Mutating a minibinder against Aquimarina Hcp

This site on Hcp, a type VI secretion system needle protein from Aquimarina, posed a problem of mixed chemistry. Small hydrophobic side chains and a tyrosine ring lay among charged residues, a serine-rich loop and exposed backbone groups. A binder had to cover the nonpolar surface while leaving the polar groups with partners or access to water.

Target sequence: MSFLSKLEIDGHTFILDRCTSAIDQNSDYNGRPNSAPIAGKFTIALRYEKKADLFAEWAVSSTLTKNGKIIFYNNDSMSTLQSMEFKDAYCLHYAQDYDGNSNKPMTIQMVISAKDIKVGVVEYNNNWPTKQ

Starting 68-residue binder: SEARARAERILGQKLEALASMLNAGNYDLFIRMSPIWRRDLEELEVDEDFRERIRRLLAEYEARDAAQ

Structure prediction before any mutation:
Amino acid sequence: MSFLSKLEIDGHTFILDRCTSAIDQNSDYNGRPNSAPIAGKFTIALRYEKKADLFAEWAVSSTLTKNGKIIFYNNDSMSTLQSMEFKDAYCLHYAQDYDGNSNKPMTIQMVISAKDIKVGVVEYNNNWPTKQ
Amino acid sequence: SEARARAERILGQKLEALASMLNAGNYDLFIRMSPIWRRDLEELEVDEDFRERIRRLLAEYEARDAAQ
Repeated sequence: MSFLSKLEIDGHTFILDRCTSAIDQNSDYNGRPNSAPIAGKFTIALRYEKKADLFAEWAVSSTLTKNGKIIFYNNDSMSTLQSMEFKDAYCLHYAQDYDGNSNKPMTIQMVISAKDIKVGVVEYNNNWPTKQ
Repeated sequence: SEARARAERILGQKLEALASMLNAGNYDLFIRMSPIWRRDLEELEVDEDFRERIRRLLAEYEARDAAQ
């Protein structure tokens, strides 16, 4: 495996097949702040196993939030490239996927939206409120 | 209303999750998760046509489990 990433959540650890997120903090070149940080949304994919049913519970609940940590490793799989911690996150999308025409196991794809996210020592907080 | 539209989006997202469990053949997971979703179906303010369609779909899926 060229890359390793893991999700730690609810005392469990899952190997991730994919994780994508964007954190964008804009400032103009002249030093003026011009935007808020990006909301903490992640798209992740992982292989199904029985313990992953916690994600299904998370996805079907309108009120359940979870905290977790995603660790990205360097190519040597022994040292950390980056870590991301999230708090008070909702699971906005969950899809269990099976392709009978491939040699791959069943997978889960999710979109997660976190109120608080920390990348290294940098914290971003979404002001969730209130949408009209 | 906007509150109704949000509730319908939430229930739609949850329905997609449940449907993916059935499409993957994971009926045991679907049956364990559907009570959580059914509670939200009865508590959220949604359009009555939407609620009725969703209620019928869920009952059909639950009936397949009862045949096991």

The binder met Hcp through its first two helices and the loop between them. Each trial mutated the parent sequence, meaning the best design up to that point, and was compared with it. All structures and changes in binding were computational predictions, and none was checked by experiment.

Trial 1. A17W/M21H was predicted to be deleterious. In helix 1, A17 had rested against target Y94, and M21 against target A56 and Y94. The variant could not be placed reliably, so its contacts were unknown. Tryptophan may have crowded the tyrosine, or histidine may have been too polar for this patch.

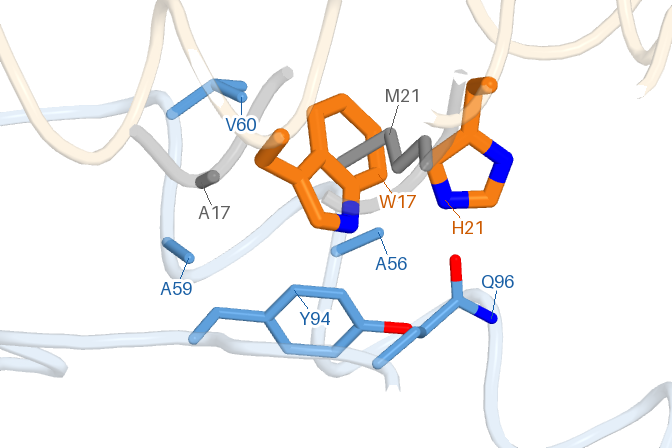
A17W/M21H is shown near target A56, V60 and Y94, with old side chains gray, new ones orange and target residues blue. Dashes in these pictures mark polar contacts in a single prediction; the text goes by what most predictions agree on, which may be fewer bonds.

Trial 2. The prediction for S20E/D40Y was deleterious. S20 in helix 1 had hydrogen-bonded to the backbone of target Q96, and D40 in helix 2 to target S62. No dependable complex emerged, but either larger side chain could have disrupted these closely spaced polar pairings.

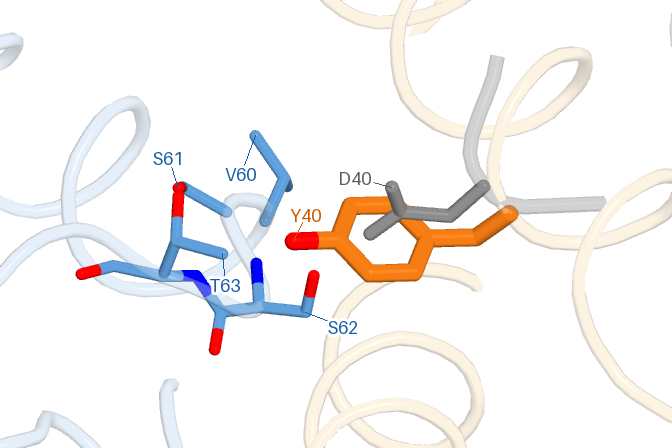
D40Y is overlaid on the parent's pose beside target V60, S61, S62 and T63.

Trial 3. D65A was predicted to be beneficial and entered the parent sequence. Neither aspartate nor alanine at this helix 3 position kept steady contact with Hcp, and elsewhere binder D28 lost its salt bridge to target K50. The contacts did not explain the gain, although alanine's preference for helices might have contributed.

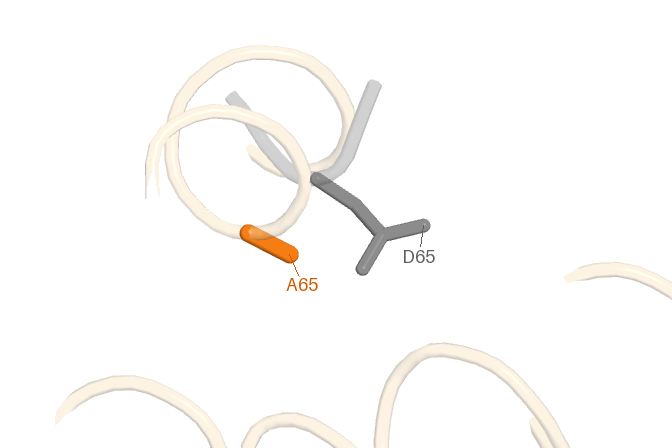
D65A is shown with the old binder laid onto the new pose and no target residue close enough to draw.

Trial 4. Q13E/M21Q came out as strongly deleterious in the prediction. Q13 in helix 1 had only grazed target L92, whereas M21 had packed against target A56 and Y94. The new binding mode was uncertain, but a polar amide plausibly suited that nonpolar patch less well than methionine.

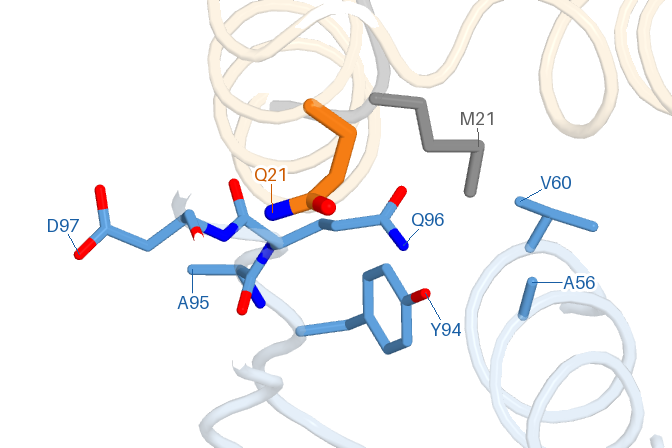
M21Q is overlaid on the parent's pose near target A56, Y94 and Q96.

Trial 5. Q13V/K14W was predicted to be strongly deleterious. While Q13 was peripheral, its neighbor K14 had lain against target A59 and V60 and hydrogen-bonded to the backbone of target A59 and C91. The variant found no reliable placement. Tryptophan probably could not replace a flexible chain whose amine serves several carbonyls.

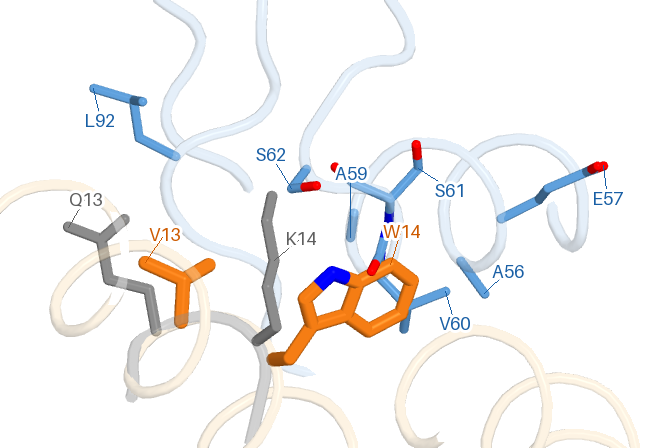
Q13V/K14W is superimposed on the parent's pose near target A59, V60 and L92.

Trial 6. A strongly deleterious effect was predicted for E16L/R32D. E16 in helix 1 had brushed target H93 and Y94. R32 in helix 2 had formed a salt bridge with target D53, despite lying near the positive target K50. The new contacts were unresolved, but aspartate could have turned attraction to D53 into repulsion.

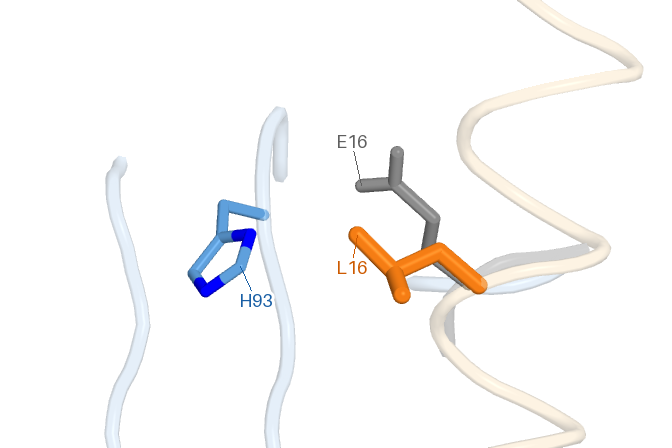
E16L is overlaid on the parent's pose beside target H93.

Trial 7. Q13V/S20N was computed to be strongly deleterious. Q13 had scarcely reached target L92, but S20 had fitted against target A95 and Q96, bonding to the latter's backbone. The modelled complex was unreliable. Asparagine, like glutamate earlier, may have been too large there, though neither was tested alone.

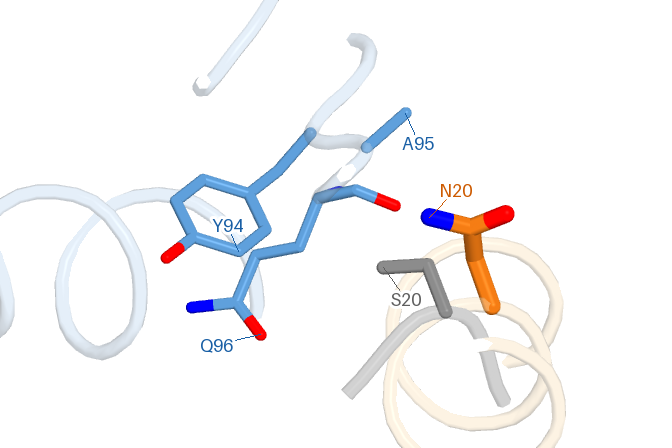
S20N is shown beside target Y94, A95 and Q96.

Trial 8. For R6N/I36Y, the predicted effect was deleterious. R6 in helix 1 had made no lasting target contact, while I36 in helix 2 had leaned on target V60. With no trustworthy arrangement to inspect, a poor fit of the larger ring against valine remained only a possibility.

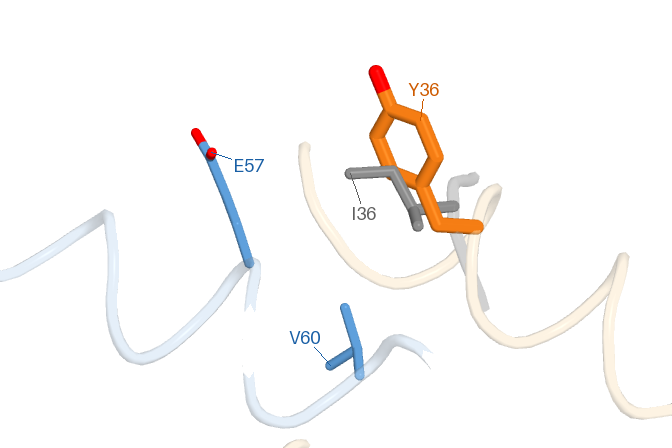
I36Y is shown near target E57 and V60.

Trial 9. A19V/D40Q was predicted to be beneficial, and both mutations were carried forward. Position 19 in helix 1 had no steady target contact before or after. Q40 kept aspartate's hydrogen bonding to target S62, added a bond to the backbone of target V60 and packed against target S61. Glutamine reaches farther and can donate hydrogen bonds, which may have suited this loop, although a contribution from V19 could not be excluded.

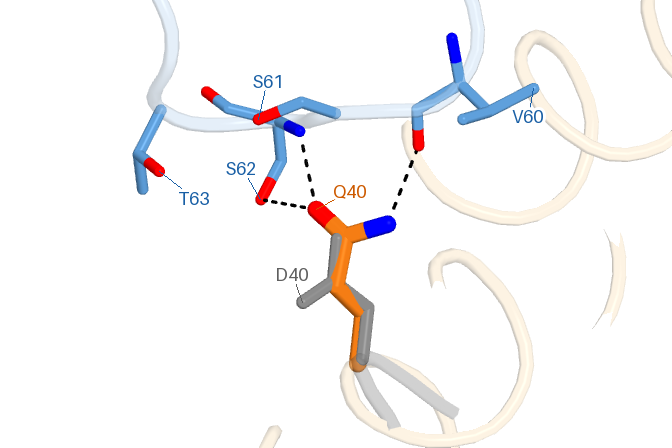
D40Q is shown beside target V60, S61, S62 and T63.

Trial 10. The prediction for K14R/A17E was strongly deleterious. K14 had bonded to the backbone of target A59, S61 and C91, and A17 had touched target Y94. The variant's position was uncertain. Arginine's broad tip may have fitted poorly despite preserving the charge, or glutamate may have buried a charge against the ring.

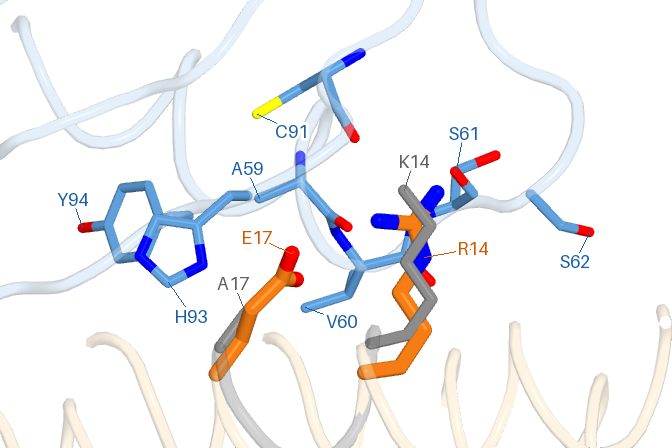
K14R/A17E is overlaid on the parent's pose near target A59, S61, C91 and Y94.

Trial 11. A24L/Q40F was predicted to be strongly deleterious. A24 in helix 1 had sat against target Q96 and D97, and Q40 had bonded to target V60 and S62. No convincing complex resulted. Phenylalanine's side chain cannot make those hydrogen bonds, and leucine may also have crowded the target strand.

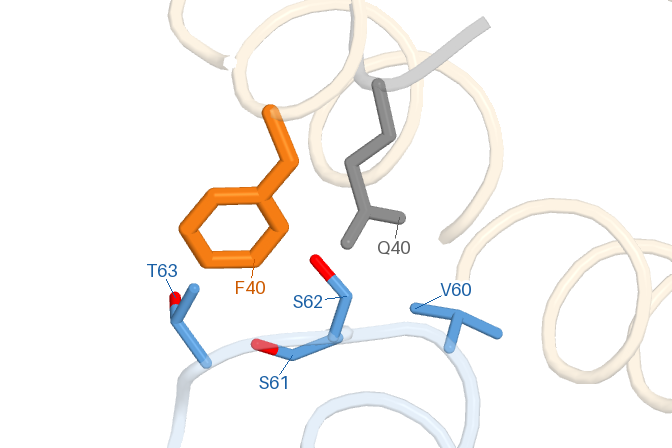
Q40F is shown near target V60, S61, S62 and T63.

Trial 12. M21F/R32V had a strongly deleterious predicted effect. M21 had covered target A56 and Y94, while R32 had paired with target D53. The new geometry was unresolved, but valine cannot form a salt bridge, and a rigid ring may not have fitted methionine's space.

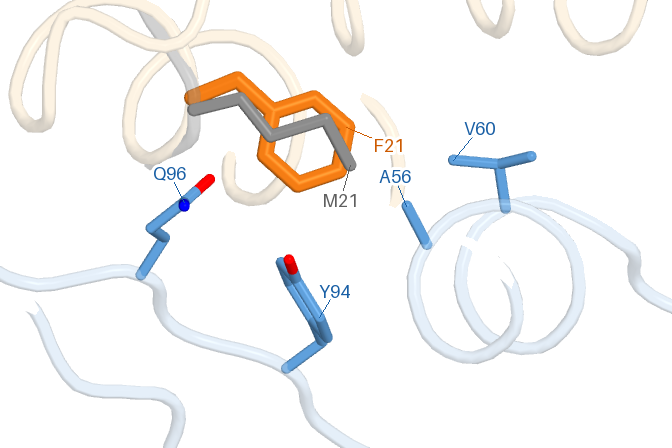
M21F is superimposed on the parent's pose near target A56, V60 and Y94.

Trial 13. L29N/Q40Y was predicted to be strongly deleterious. L29 in helix 2 had packed against target D53 and A56, and Q40 had engaged target V60 through S62. The variant could not be positioned with confidence. Losing either leucine's nonpolar surface or glutamine's amide could have been responsible.

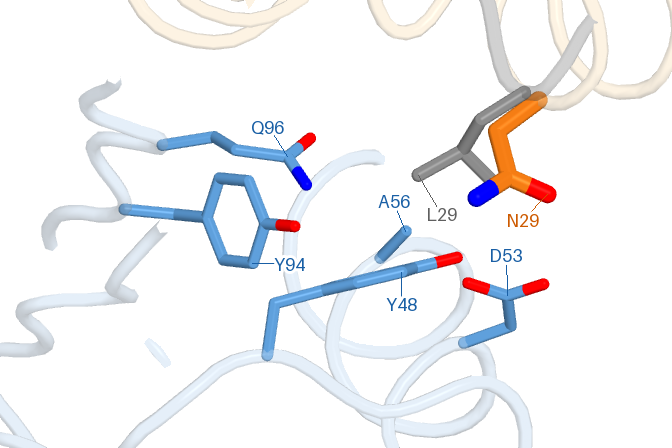
L29N is overlaid on the parent's pose near target Y48, D53 and A56.

Trial 14. A17T was computed to be deleterious. Threonine kept alanine's packing against target Y94 and added a hydrogen bond to its backbone. Binder N26 also gained a bond to target Q96, while binder A24 lost contact with target D97. The added bonds did not explain the decline, which may have reflected altered seating or the cost of removing water from a hydroxyl.

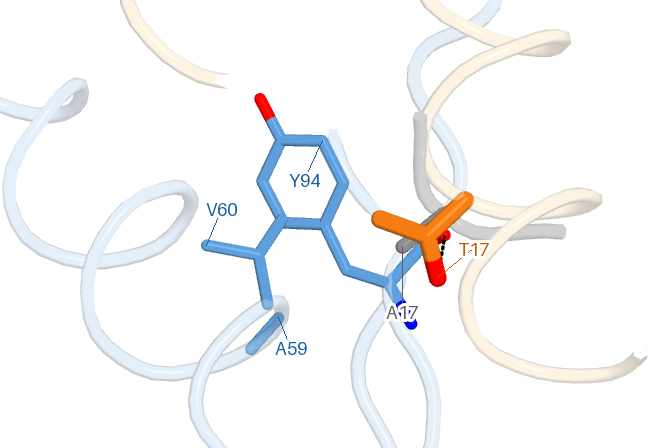
A17T is shown beside target A59, V60 and Y94.

Trial 15. A strongly deleterious effect was predicted for M33K. In helix 2, M33 had lain across target A56, E57 and V60. Lysine's contacts could not be established, but partly burying its charge probably cost more than the nearby glutamate could repay.

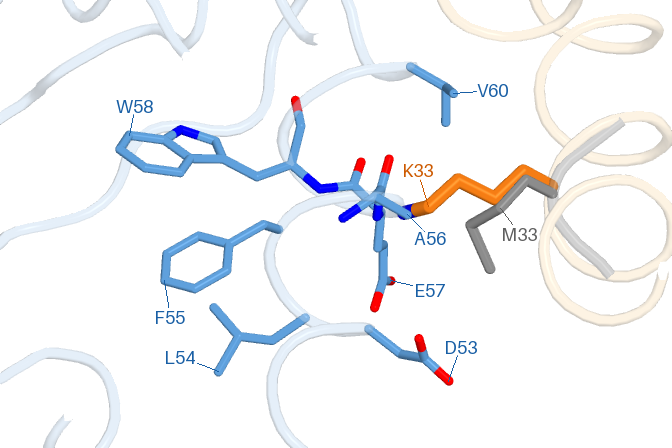
M33K is overlaid on the parent's pose near target A56, E57 and V60.

Trial 16. M33W was predicted to be strongly deleterious. Methionine had fitted against target A56, E57 and V60, whereas tryptophan gave no dependable binding mode. Together with the lysine result, this suggested that the position needed a slender shape as well as nonpolar character.

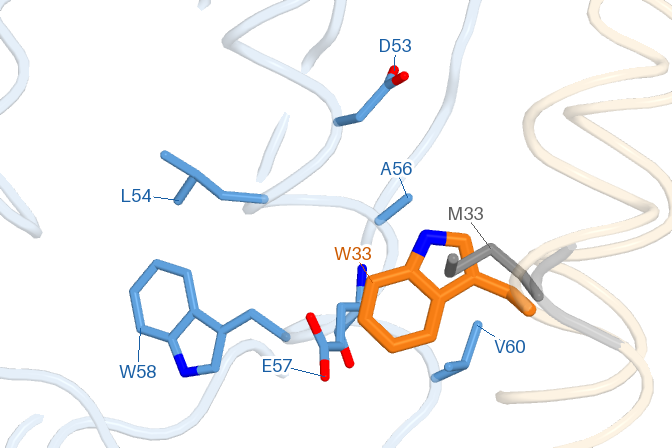
M33W is superimposed on the parent's pose near target A56, E57 and V60.

Trial 17. M21I/I54A was predicted to be strongly beneficial, and both mutations were kept. I21 retained contact with target Y94 but not A56, and position 54 in helix 3 had no steady target contact in either form. Binder N26 and M33 lost packing against target Q96 and V60, respectively. These contacts did not explain the gain. Isoleucine's lower flexibility or a change within the binder from A54 might have helped, but the mutations were not separated.

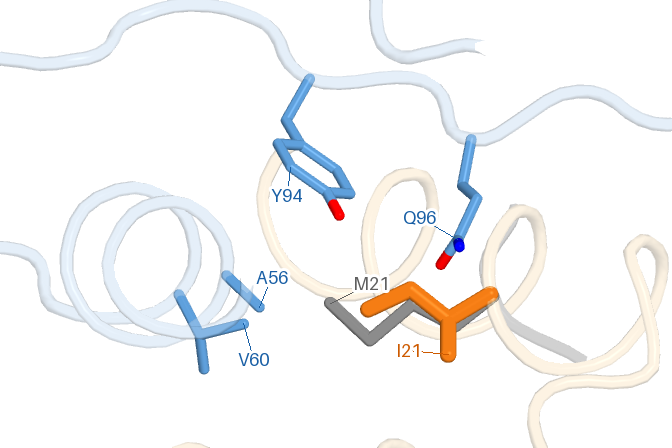
M21I is shown near target A56, V60, Y94 and Q96.

The best design carried A19V/M21I/D40Q/I54A/D65A. It had a confidently modelled interface and was predicted to be far better than the start.

Final sequence: SEARARAERILGQKLEALVSILNAGNYDLFIRMSPIWRRQLEELEVDEDFRERARRLLAEYEARAAAQ

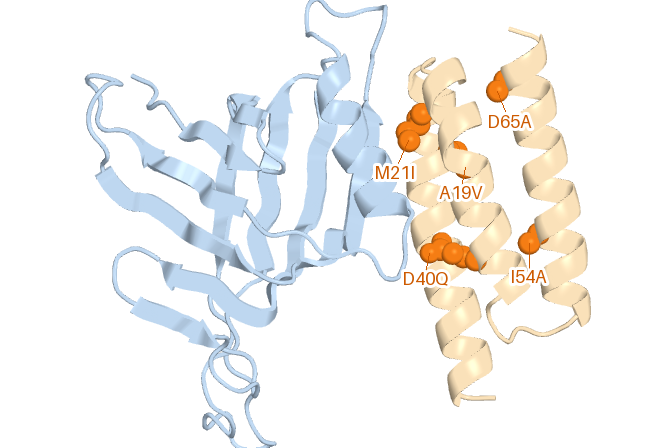
The final complex is shown with Hcp pale blue, the binder pale orange and side chains that differ from the start as orange spheres.

Overall, the predictions favored closely fitted nonpolar side chains: binder A17 and I21 on target Y94, binder L29 and M33 on target A56, and binder L18, I36 and W37 on target V60. Small binder residues S20 and A24 lay along the target strand. Binder K14, S20 and Q40 supplied hydrogen bonds to the target backbone, and binder N26 bonded to target Y48. Binder D28 and R32 formed salt bridges with target K50 and D53, respectively, in the final model.

The clearest substitutions to avoid, each tested alone, were threonine at binder position 17 and lysine or tryptophan at 33. Less directly, paired mutations argued against aromatic rings at 40, polar or aromatic residues at 21, enlarging S20, and replacing K14 or R32. The predictions favored compact packing bordered by well-placed polar groups, and extra bulk or extra hydrogen bonds did not by themselves ensure a better design.